# Fitting a minibinder to the strand edge of a ferredoxin-type protein

The surface this binder covers is an exposed β-strand and the short helices beside it, a mix of backbone hydrogen-bonding groups, nonpolar side chains and charges. It belongs to a 4Fe-4S ferredoxin-type domain-containing protein from Bacteroidales.

Target sequence: MFNRRSREVISLQIFERKCTGCENCVEKCRRKVIGMTYKDGRSYATVEYPERCAGCGKCEFVCPSDAIELITA

Starting minibinder, 87 residues: GKVDKFLSEVYEKLSERVDKVSRDKARDEMRKIVDKISRKYGIKVSAEISIVRKEDDDDDKNYLIVKLIDYDPEEPWSNYFFFRIKQ

This is the structural model for those sequences.
């Protein structure tokens, strides 16, 4: 169950090699914290606006390859 | 793993110091801490430190964000630590 009140974000980590490029995290992040980078024929998630993150955890939940780790307090 | 222990120690040491460092000196002091721990673990990281205002926040909050990037060709990663700082 996702907590809807604001949480203190401790860390947001992306493991690029685990990312499949599916864009689920981009679609679910209503604050547009995460975008896609295309480099060397690969597409992967990157943190573009870290200051917008409210710690909701949807990006981590919808990632099919466990490429995203979010820690909140 | 070694990376997990590295990140835990970085977070611990940065957390202990962040409230005691002036904003003018925060970048240099946080980088020194990261560099020391990087040598201890044998992990080379690129560290970028920035101070940002959180968007769409009801409160006027500033954050010190520490971006760590390991360009290891086998296991590249990036990690963002967030520390709320007083205005």
């Amino acid at each position: 169950m996702f907590n809807r009140r604001s949480r203190e974000v401790i860390s947001l980590q992306i493991f690029e090699r685990k990312c499949t490029g599916c864009e689920n995290c981009v679609e679910k992040c209503r604050r547009k914290v995460i975008g896609m980078t295309y480099k060397d024929g690969r597409s992967y998630a990157t943190v573009e606006y870290p200051e917008r993150c409210a710690g909701c955890g949807k990006c981590e939940f919808v990632c099919p390859s466990d490429a995203i780790e979010l820690i909140t307090a | 793993g070694k990376v997990d222990k590295f990140l835990s120690e970085v977070y611990e040491k940065l957390s202990e110091r962040v409230d005691k460092v002036s904003r003018d000196k925060a970048r240099d002091e946080m980088r020194k801490i990261v560099d020391k721990i990087s040598r201890k673990y044998g992990i080379k990281v690129s560290a970028e430190i920035s101070i940002v205002r959180k968007e769409d926040d009801d409160d006027d909050k500033n954050y010190l964000i520490v971006k760590l990037i390991d360009y290891d060709p086998e296991e590249p990663w990036s990690n963002y630590f967030f520390f709320r700082i007083k205005q």

All structures and binding effects here come from a model's predictions, and none has been measured. Each mutant makes one swap in the best design so far. Residues belong to the binder unless marked as the target's.

## Methionine in place of Val52

What does a longer side chain do in the binder's first strand?

Prediction: The mutant scores below the starting design. Val52 rests against target Glu51, whereas with methionine the model cannot place the binder reliably. A compact, strand-friendly residue probably fits better, and valine stays.

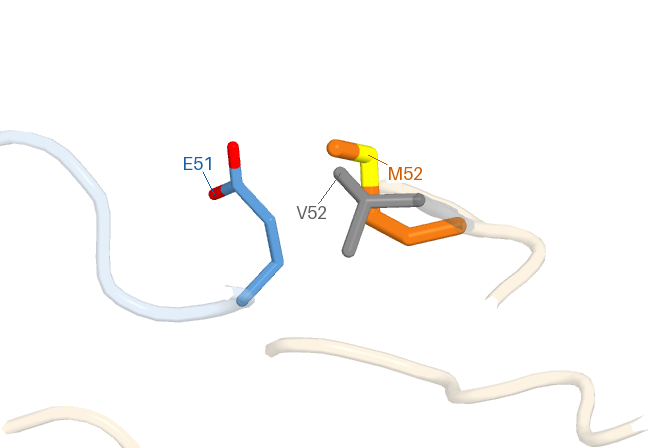
Methionine (orange) in place of Val52 (gray), with target Glu51 (blue). Only one of the repeated predictions is pictured each time, with dashes for its possible hydrogen bonds; the description keeps to bonds found in a majority of the models.

## Alanine in place of Val3

Does trimming a side chain early in the first helix matter?

Prediction: The two designs score about the same. Neither residue keeps a steady contact with the target, and the swap is not adopted.

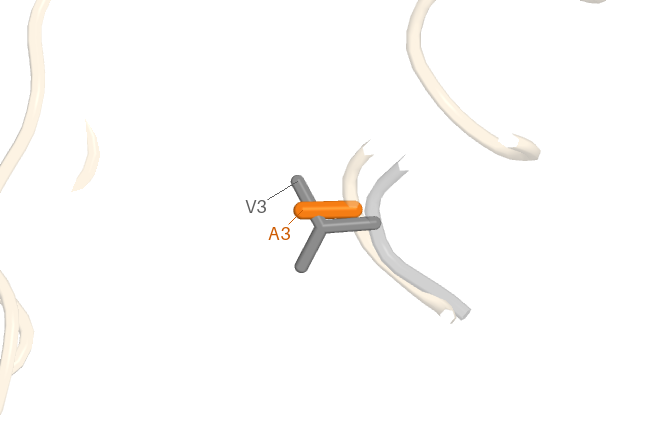
Alanine in place of Val3, with no target residue close enough to draw.

## Lysine in place of Phe82

How does a positive charge fare in the third strand?

Prediction: By the model, this mutant is less likely to bind. Phe82 lies against target Val9, Ser11 and Pro50, and its backbone pairs with target Ile10. Lysine yields no dependable complex, plausibly because this largely nonpolar patch offers little to a charge. Phe82 stays.

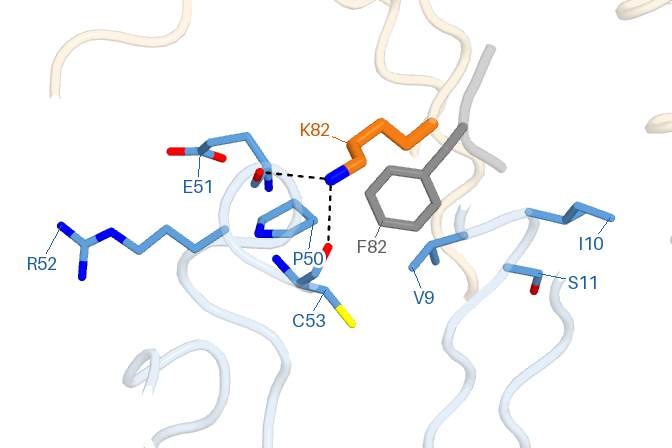
Lysine in place of Phe82, with target residues including Val9, Ile10, Ser11 and Pro50.

## Methionine in place of Tyr80

What happens when a flexible chain replaces this aromatic ring?

Prediction: It scores below the start. Tyr80 pairs its backbone with target Leu12, hydrogen-bonds to the backbone of target Val47, and presses against target Val47 and Pro50. Methionine, with neither ring nor hydroxyl, leaves the binder's placement uncertain and is dropped.

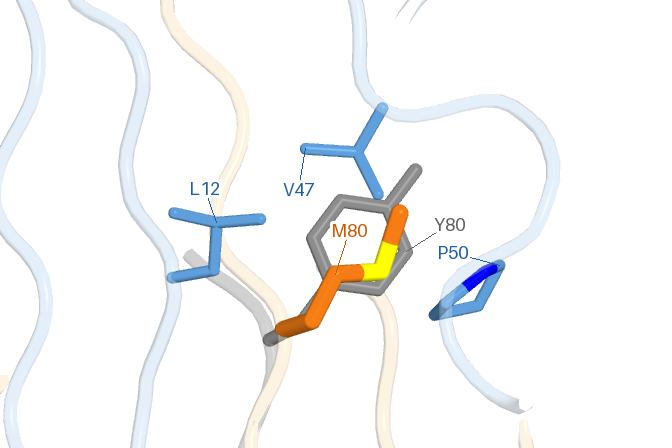
Methionine in place of Tyr80, with target Leu12, Val47 and Pro50.

## Methionine in place of Ile43

Does an unbranched side chain in this loop change anything?

Prediction: Binding is about as likely as before, by the model. Neither side chain engages the target consistently, and Ile43 is retained.

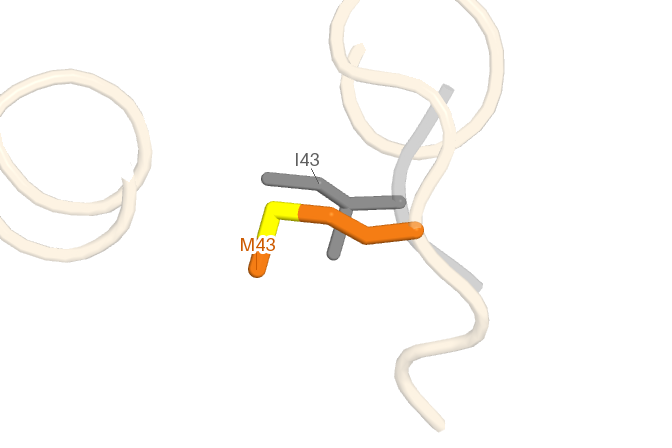
Methionine in place of Ile43, with no target residue near enough to show.

## Phenylalanine in place of Leu7

What does an added ring do in the first helix?

Prediction: The model rates this mutant less likely to bind. Leu7 only grazes target Gln13, yet phenylalanine leaves no convincing bound arrangement. That faint contact does not explain the result, though the ring might disturb the binder's own packing. Leucine stays.

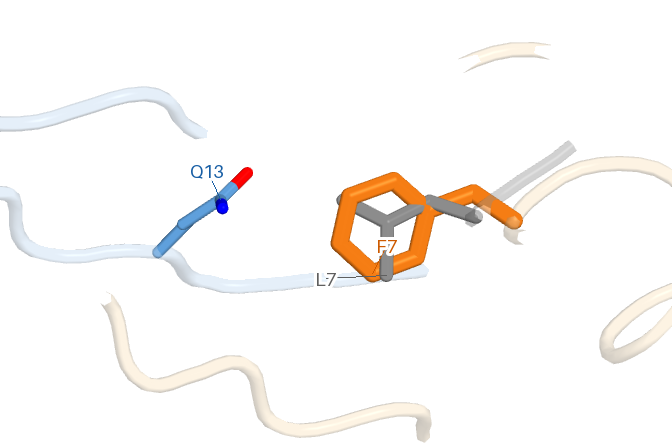
Phenylalanine in place of Leu7, with target Gln13.

## Leucine in place of Tyr63

How does a smaller, aliphatic residue fare in the second strand?

Prediction: This mutant scores above the start and becomes the best design so far. Tyr63 hardly reaches target Glu8, while leucine settles against target Glu51. Asp56 also gains a contact with target Arg31. Glutamate has a nonpolar stem below its charged tip, which may give leucine a surface to rest on.

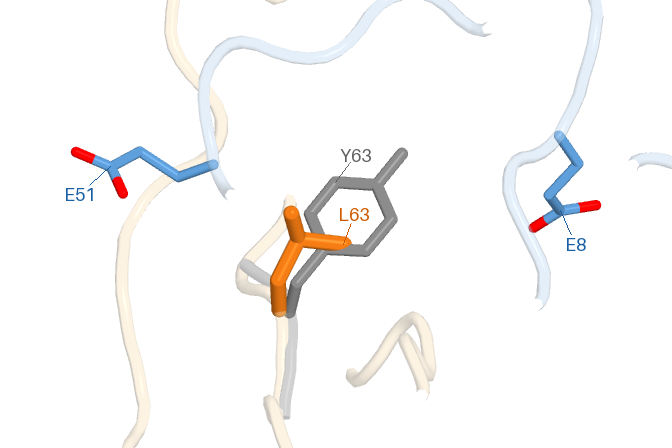
Leucine in place of Tyr63, with target Glu8 and Glu51.

## Arginine in place of Ser78

With Leu63 carried forward, what does a long, basic side chain do here?

Prediction: It scores about level with the best design so far. Arginine keeps serine's backbone hydrogen bond with target Ile14 and adds a salt bridge to target Glu16. The cost of shedding water and ordering a flexible chain may cancel that attraction. The swap is set aside.

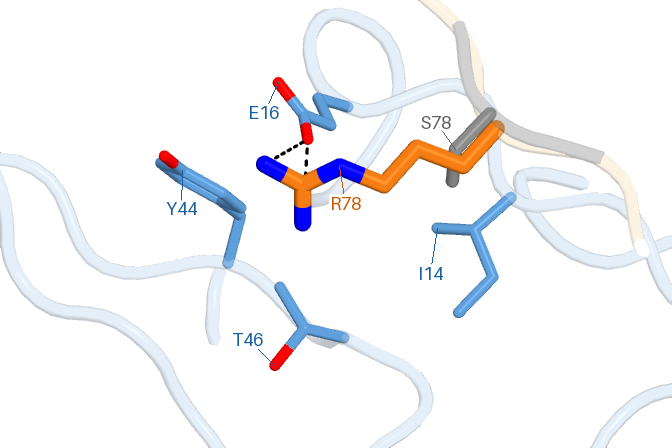
Arginine in place of Ser78, with target Ile14, Glu16, Tyr44 and Thr46.

## Aspartate in place of Lys54

What follows from turning this loop charge negative?

Prediction: The modelled likelihood of binding hardly moves. Lysine's hydrogen bond to the backbone of target Cys53 disappears, and aspartate finds no lasting partner. Asp56 also leaves target Arg31, and Arg84 approaches the like-charged target Arg5. These changes look unfavorable, so the contacts do not explain the tie. Lys54 stays.

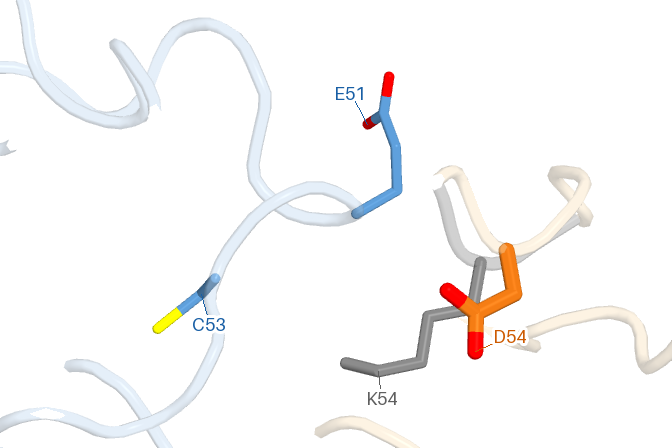
Aspartate in place of Lys54, with target Glu51 and Cys53.

## Tyrosine in place of Trp77

How does one aromatic residue compare with another here?

Prediction: The mutant scores far below the best design so far. Trp77 leans on target Phe15, and with tyrosine the model finds no trustworthy placement. Tryptophan's broad double ring may supply coverage that a single ring cannot, and it is kept.

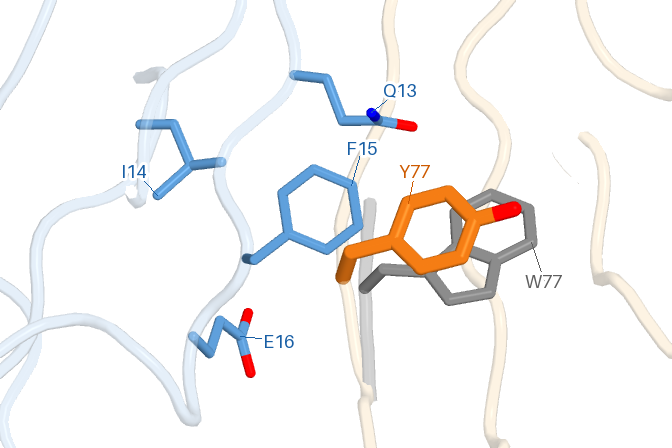
Tyrosine in place of Trp77, with target Gln13, Ile14, Phe15 and Glu16.

## Tyrosine in place of Ile65

What does extra bulk do in the second strand?

Prediction: Binding becomes far less likely, by the model. Ile65 fits against target Pro50 and Glu51, but the tyrosine mutant has no well-defined position on the target. The ring may be too large for this space. Isoleucine stays.

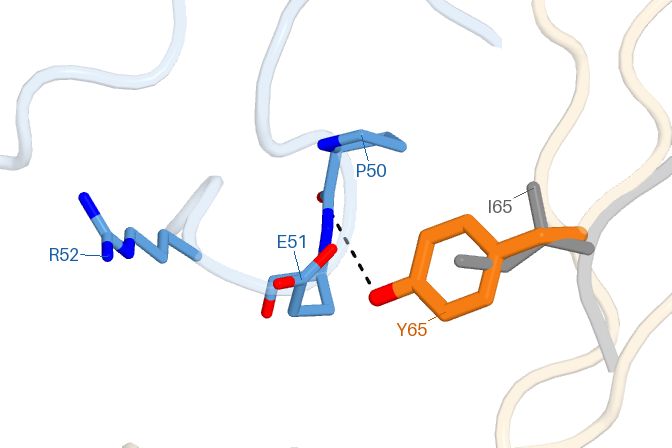
Tyrosine in place of Ile65, with target Pro50, Glu51 and Arg52.

## Methionine in place of Tyr80, alongside Leu63

How does this swap fare now that Leu63 is present?

Prediction: Again it scores below the best design so far and is dropped. Tyrosine's contacts with target Leu12, Val47 and Pro50 give way to an uncertain complex, suggesting that both backgrounds depend on this side chain.

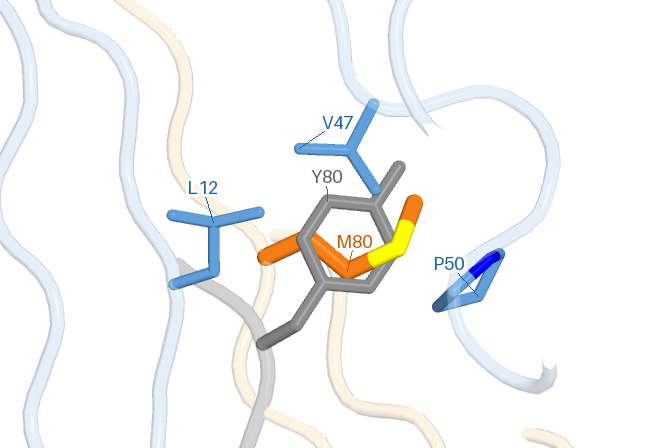
Methionine in place of Tyr80, shown with target Leu12, Val47 and Pro50.

## Alanine in place of Phe81

What happens when the ring between Tyr80 and Phe82 is removed?

Prediction: The model finds the mutant less likely to bind. Phe81 touches target Ser11, whereas alanine meets target Gln13 as the binder shifts. Tyr11 moves from target Ile10 to target Gln13, Leu7 reaches target Phe15, and Lys54 meets target Glu51. Meanwhile Val52 loses target Glu51, and Glu55 loses its salt bridge to target Arg52. Phe81 appears to help hold the binder in position, and it stays.

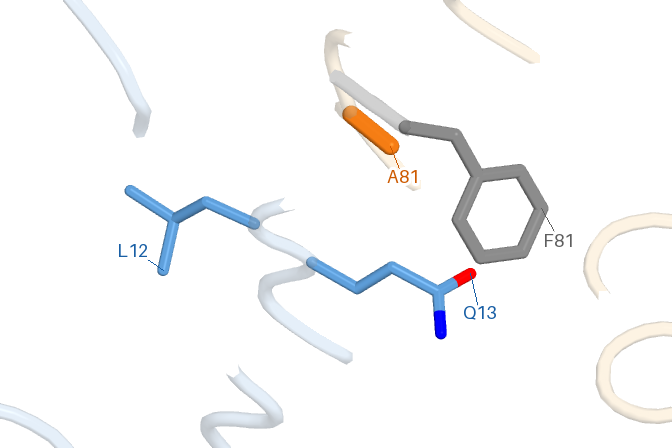
Alanine in place of Phe81, with the old binder laid onto the new pose beside target Leu12 and Gln13.

## Methionine in place of Phe82

How does a flexible, nonpolar side chain compare with the ring?

Prediction: It scores below the best design so far and is not kept. In this background Phe82 covers target Val9, Ser11, Leu12 and Pro50. Methionine keeps the backbone bond to target Ile10 but rests only on target Pro50, and Asp56 loses target Arg31. Together with the lysine result, this suggests that the ring's shape matters as well as its nonpolar character.

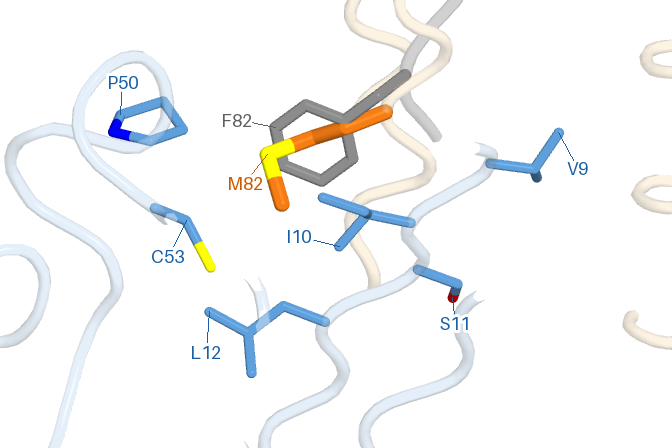
Methionine in place of Phe82, with target Val9, Ile10, Ser11, Leu12, Pro50 and Cys53.

## Phenylalanine in place of Tyr11

Does removing a hydroxyl from the first helix make a difference?

Prediction: This mutant is less likely to bind, by the model. Both rings contact target Ile10, and the only contact lost is a like-charge approach between Glu55 and target Glu51. Neither observation accounts for the drop. Tyrosine stays.

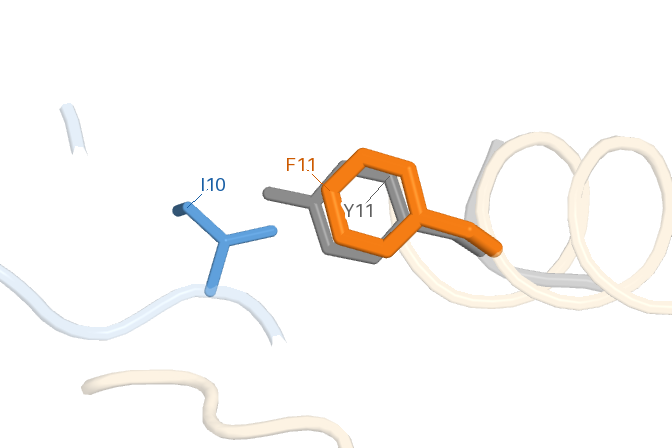
Phenylalanine in place of Tyr11, with target Ile10.

## Threonine in place of Ser78

What does one added methyl group do in the third strand?

Prediction: The mutant scores above the best design so far and replaces it. The backbone bond with target Ile14 persists, and Glu75 gains a contact with target Phe15. Serine, arginine and threonine all make that bond, so the advantage may come from threonine's β-branched shape, which favors an extended strand.

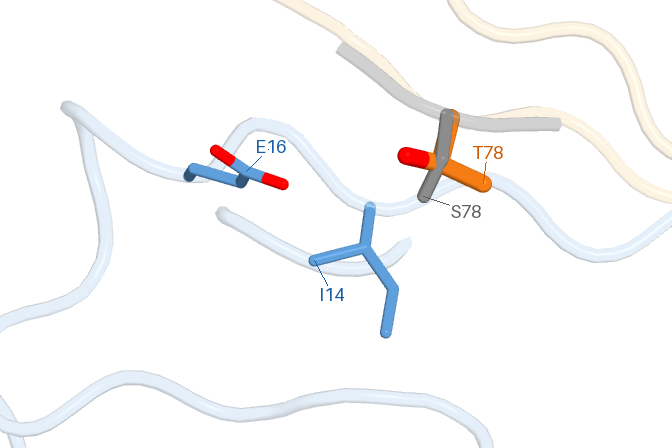
Threonine in place of Ser78, with target Ile14 and Glu16.

## Lysine in place of Glu55

With Leu63 and Thr78 carried forward, what does reversing this loop charge do?

Prediction: The designs score about evenly. Glu55 lies against target Arg52 and forms a salt bridge with it, but also sits near the negative target Glu51. Lysine holds no steady contact, so the lost attraction and lost repulsion may cancel. Elsewhere, Pro76 gains a backbone hydrogen bond with target Glu16, while Asp56 comes away from target Arg31. Glu55 stays.

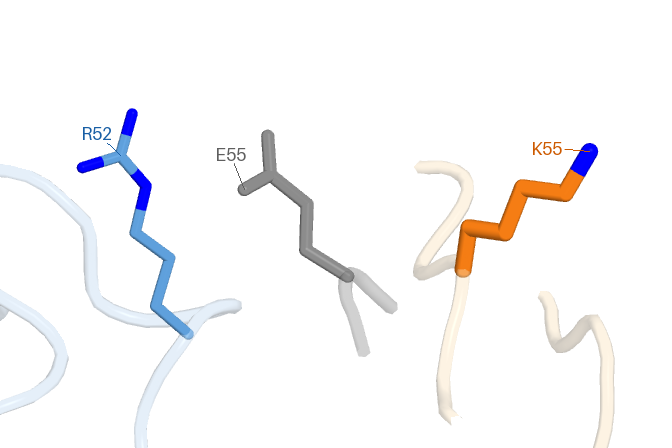
Lysine in place of Glu55, with target Arg52.

## Alanine in place of Val3, alongside Leu63 and Thr78

How does this helix swap fare in the current background?

Prediction: This time the mutant is more likely to bind, by the model, and the swap is kept. Neither residue has a stable target contact, and Asp56 stops packing against target Arg31, so the contacts offer no explanation. Alanine favors helices more than valine does, but given the earlier tie, any such benefit would have to depend on the background.

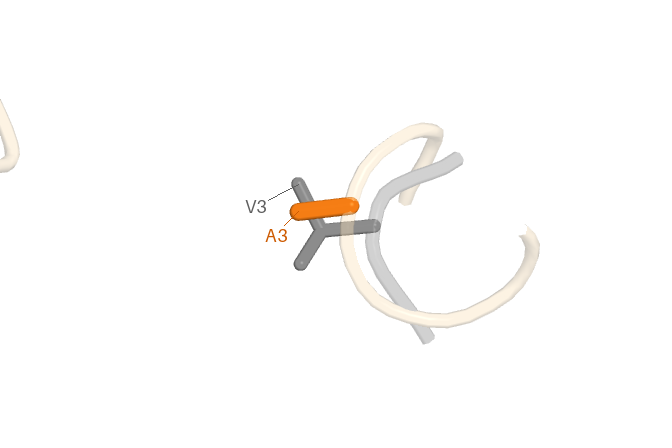
Alanine in place of Val3, with no target residue within drawing range.

## What this target wants from a binder

The best design overall carries alanine in place of Val3, leucine in place of Tyr63 and threonine in place of Ser78. It scores far above the start, and its interface is predicted with confidence.

Final sequence: GKADKFLSEVYEKLSERVDKVSRDKARDEMRKIVDKISRKYGIKVSAEISIVRKEDDDDDKNLLIVKLIDYDPEEPWTNYFFFRIKQ

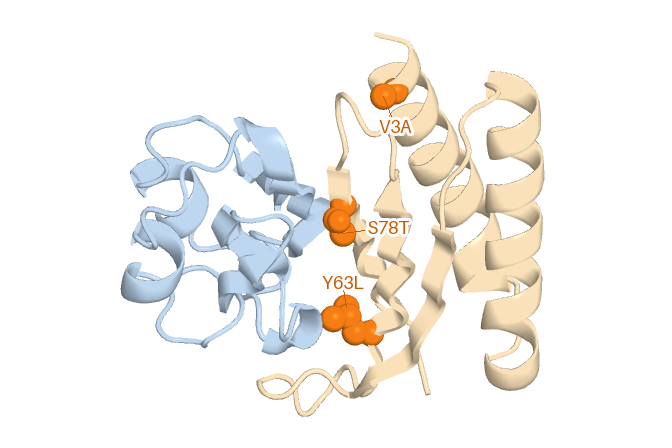
The whole final complex, with the target pale blue, the binder pale orange and side chains that differ from the start as orange spheres.

The predictions favor a binder strand paired with the target's exposed edge, with Thr78, Tyr80 and Phe82 making backbone hydrogen bonds to target Ile14, Leu12 and Ile10, respectively. Threonine does best of the residues tried at position 78. Around it, the model prefers aromatics: Trp77 on target Phe15, Tyr80 on target Val47 and Pro50, Phe81 on target Ser11, and Phe82 across target Val9, Ser11, Leu12 and Pro50.

Beside that strand, the predictions favor branched aliphatic residues, with Val52, Leu63 and Ile65 gathered around target Glu51. In the first helix they prefer Tyr11 against target Ile10, leucine at position 7 and, in the final background, alanine at position 3.

Charge seems less decisive. Glu55, Asp56 and Arg84 form modelled salt bridges with target Arg52, Arg31 and Glu8, respectively, yet reversing the charge at position 54 or 55, or adding one at 78, changes little. The predictions mainly argue against shrinking or removing the third strand's rings, and against longer or bulkier side chains at binder positions 7, 52 and 65.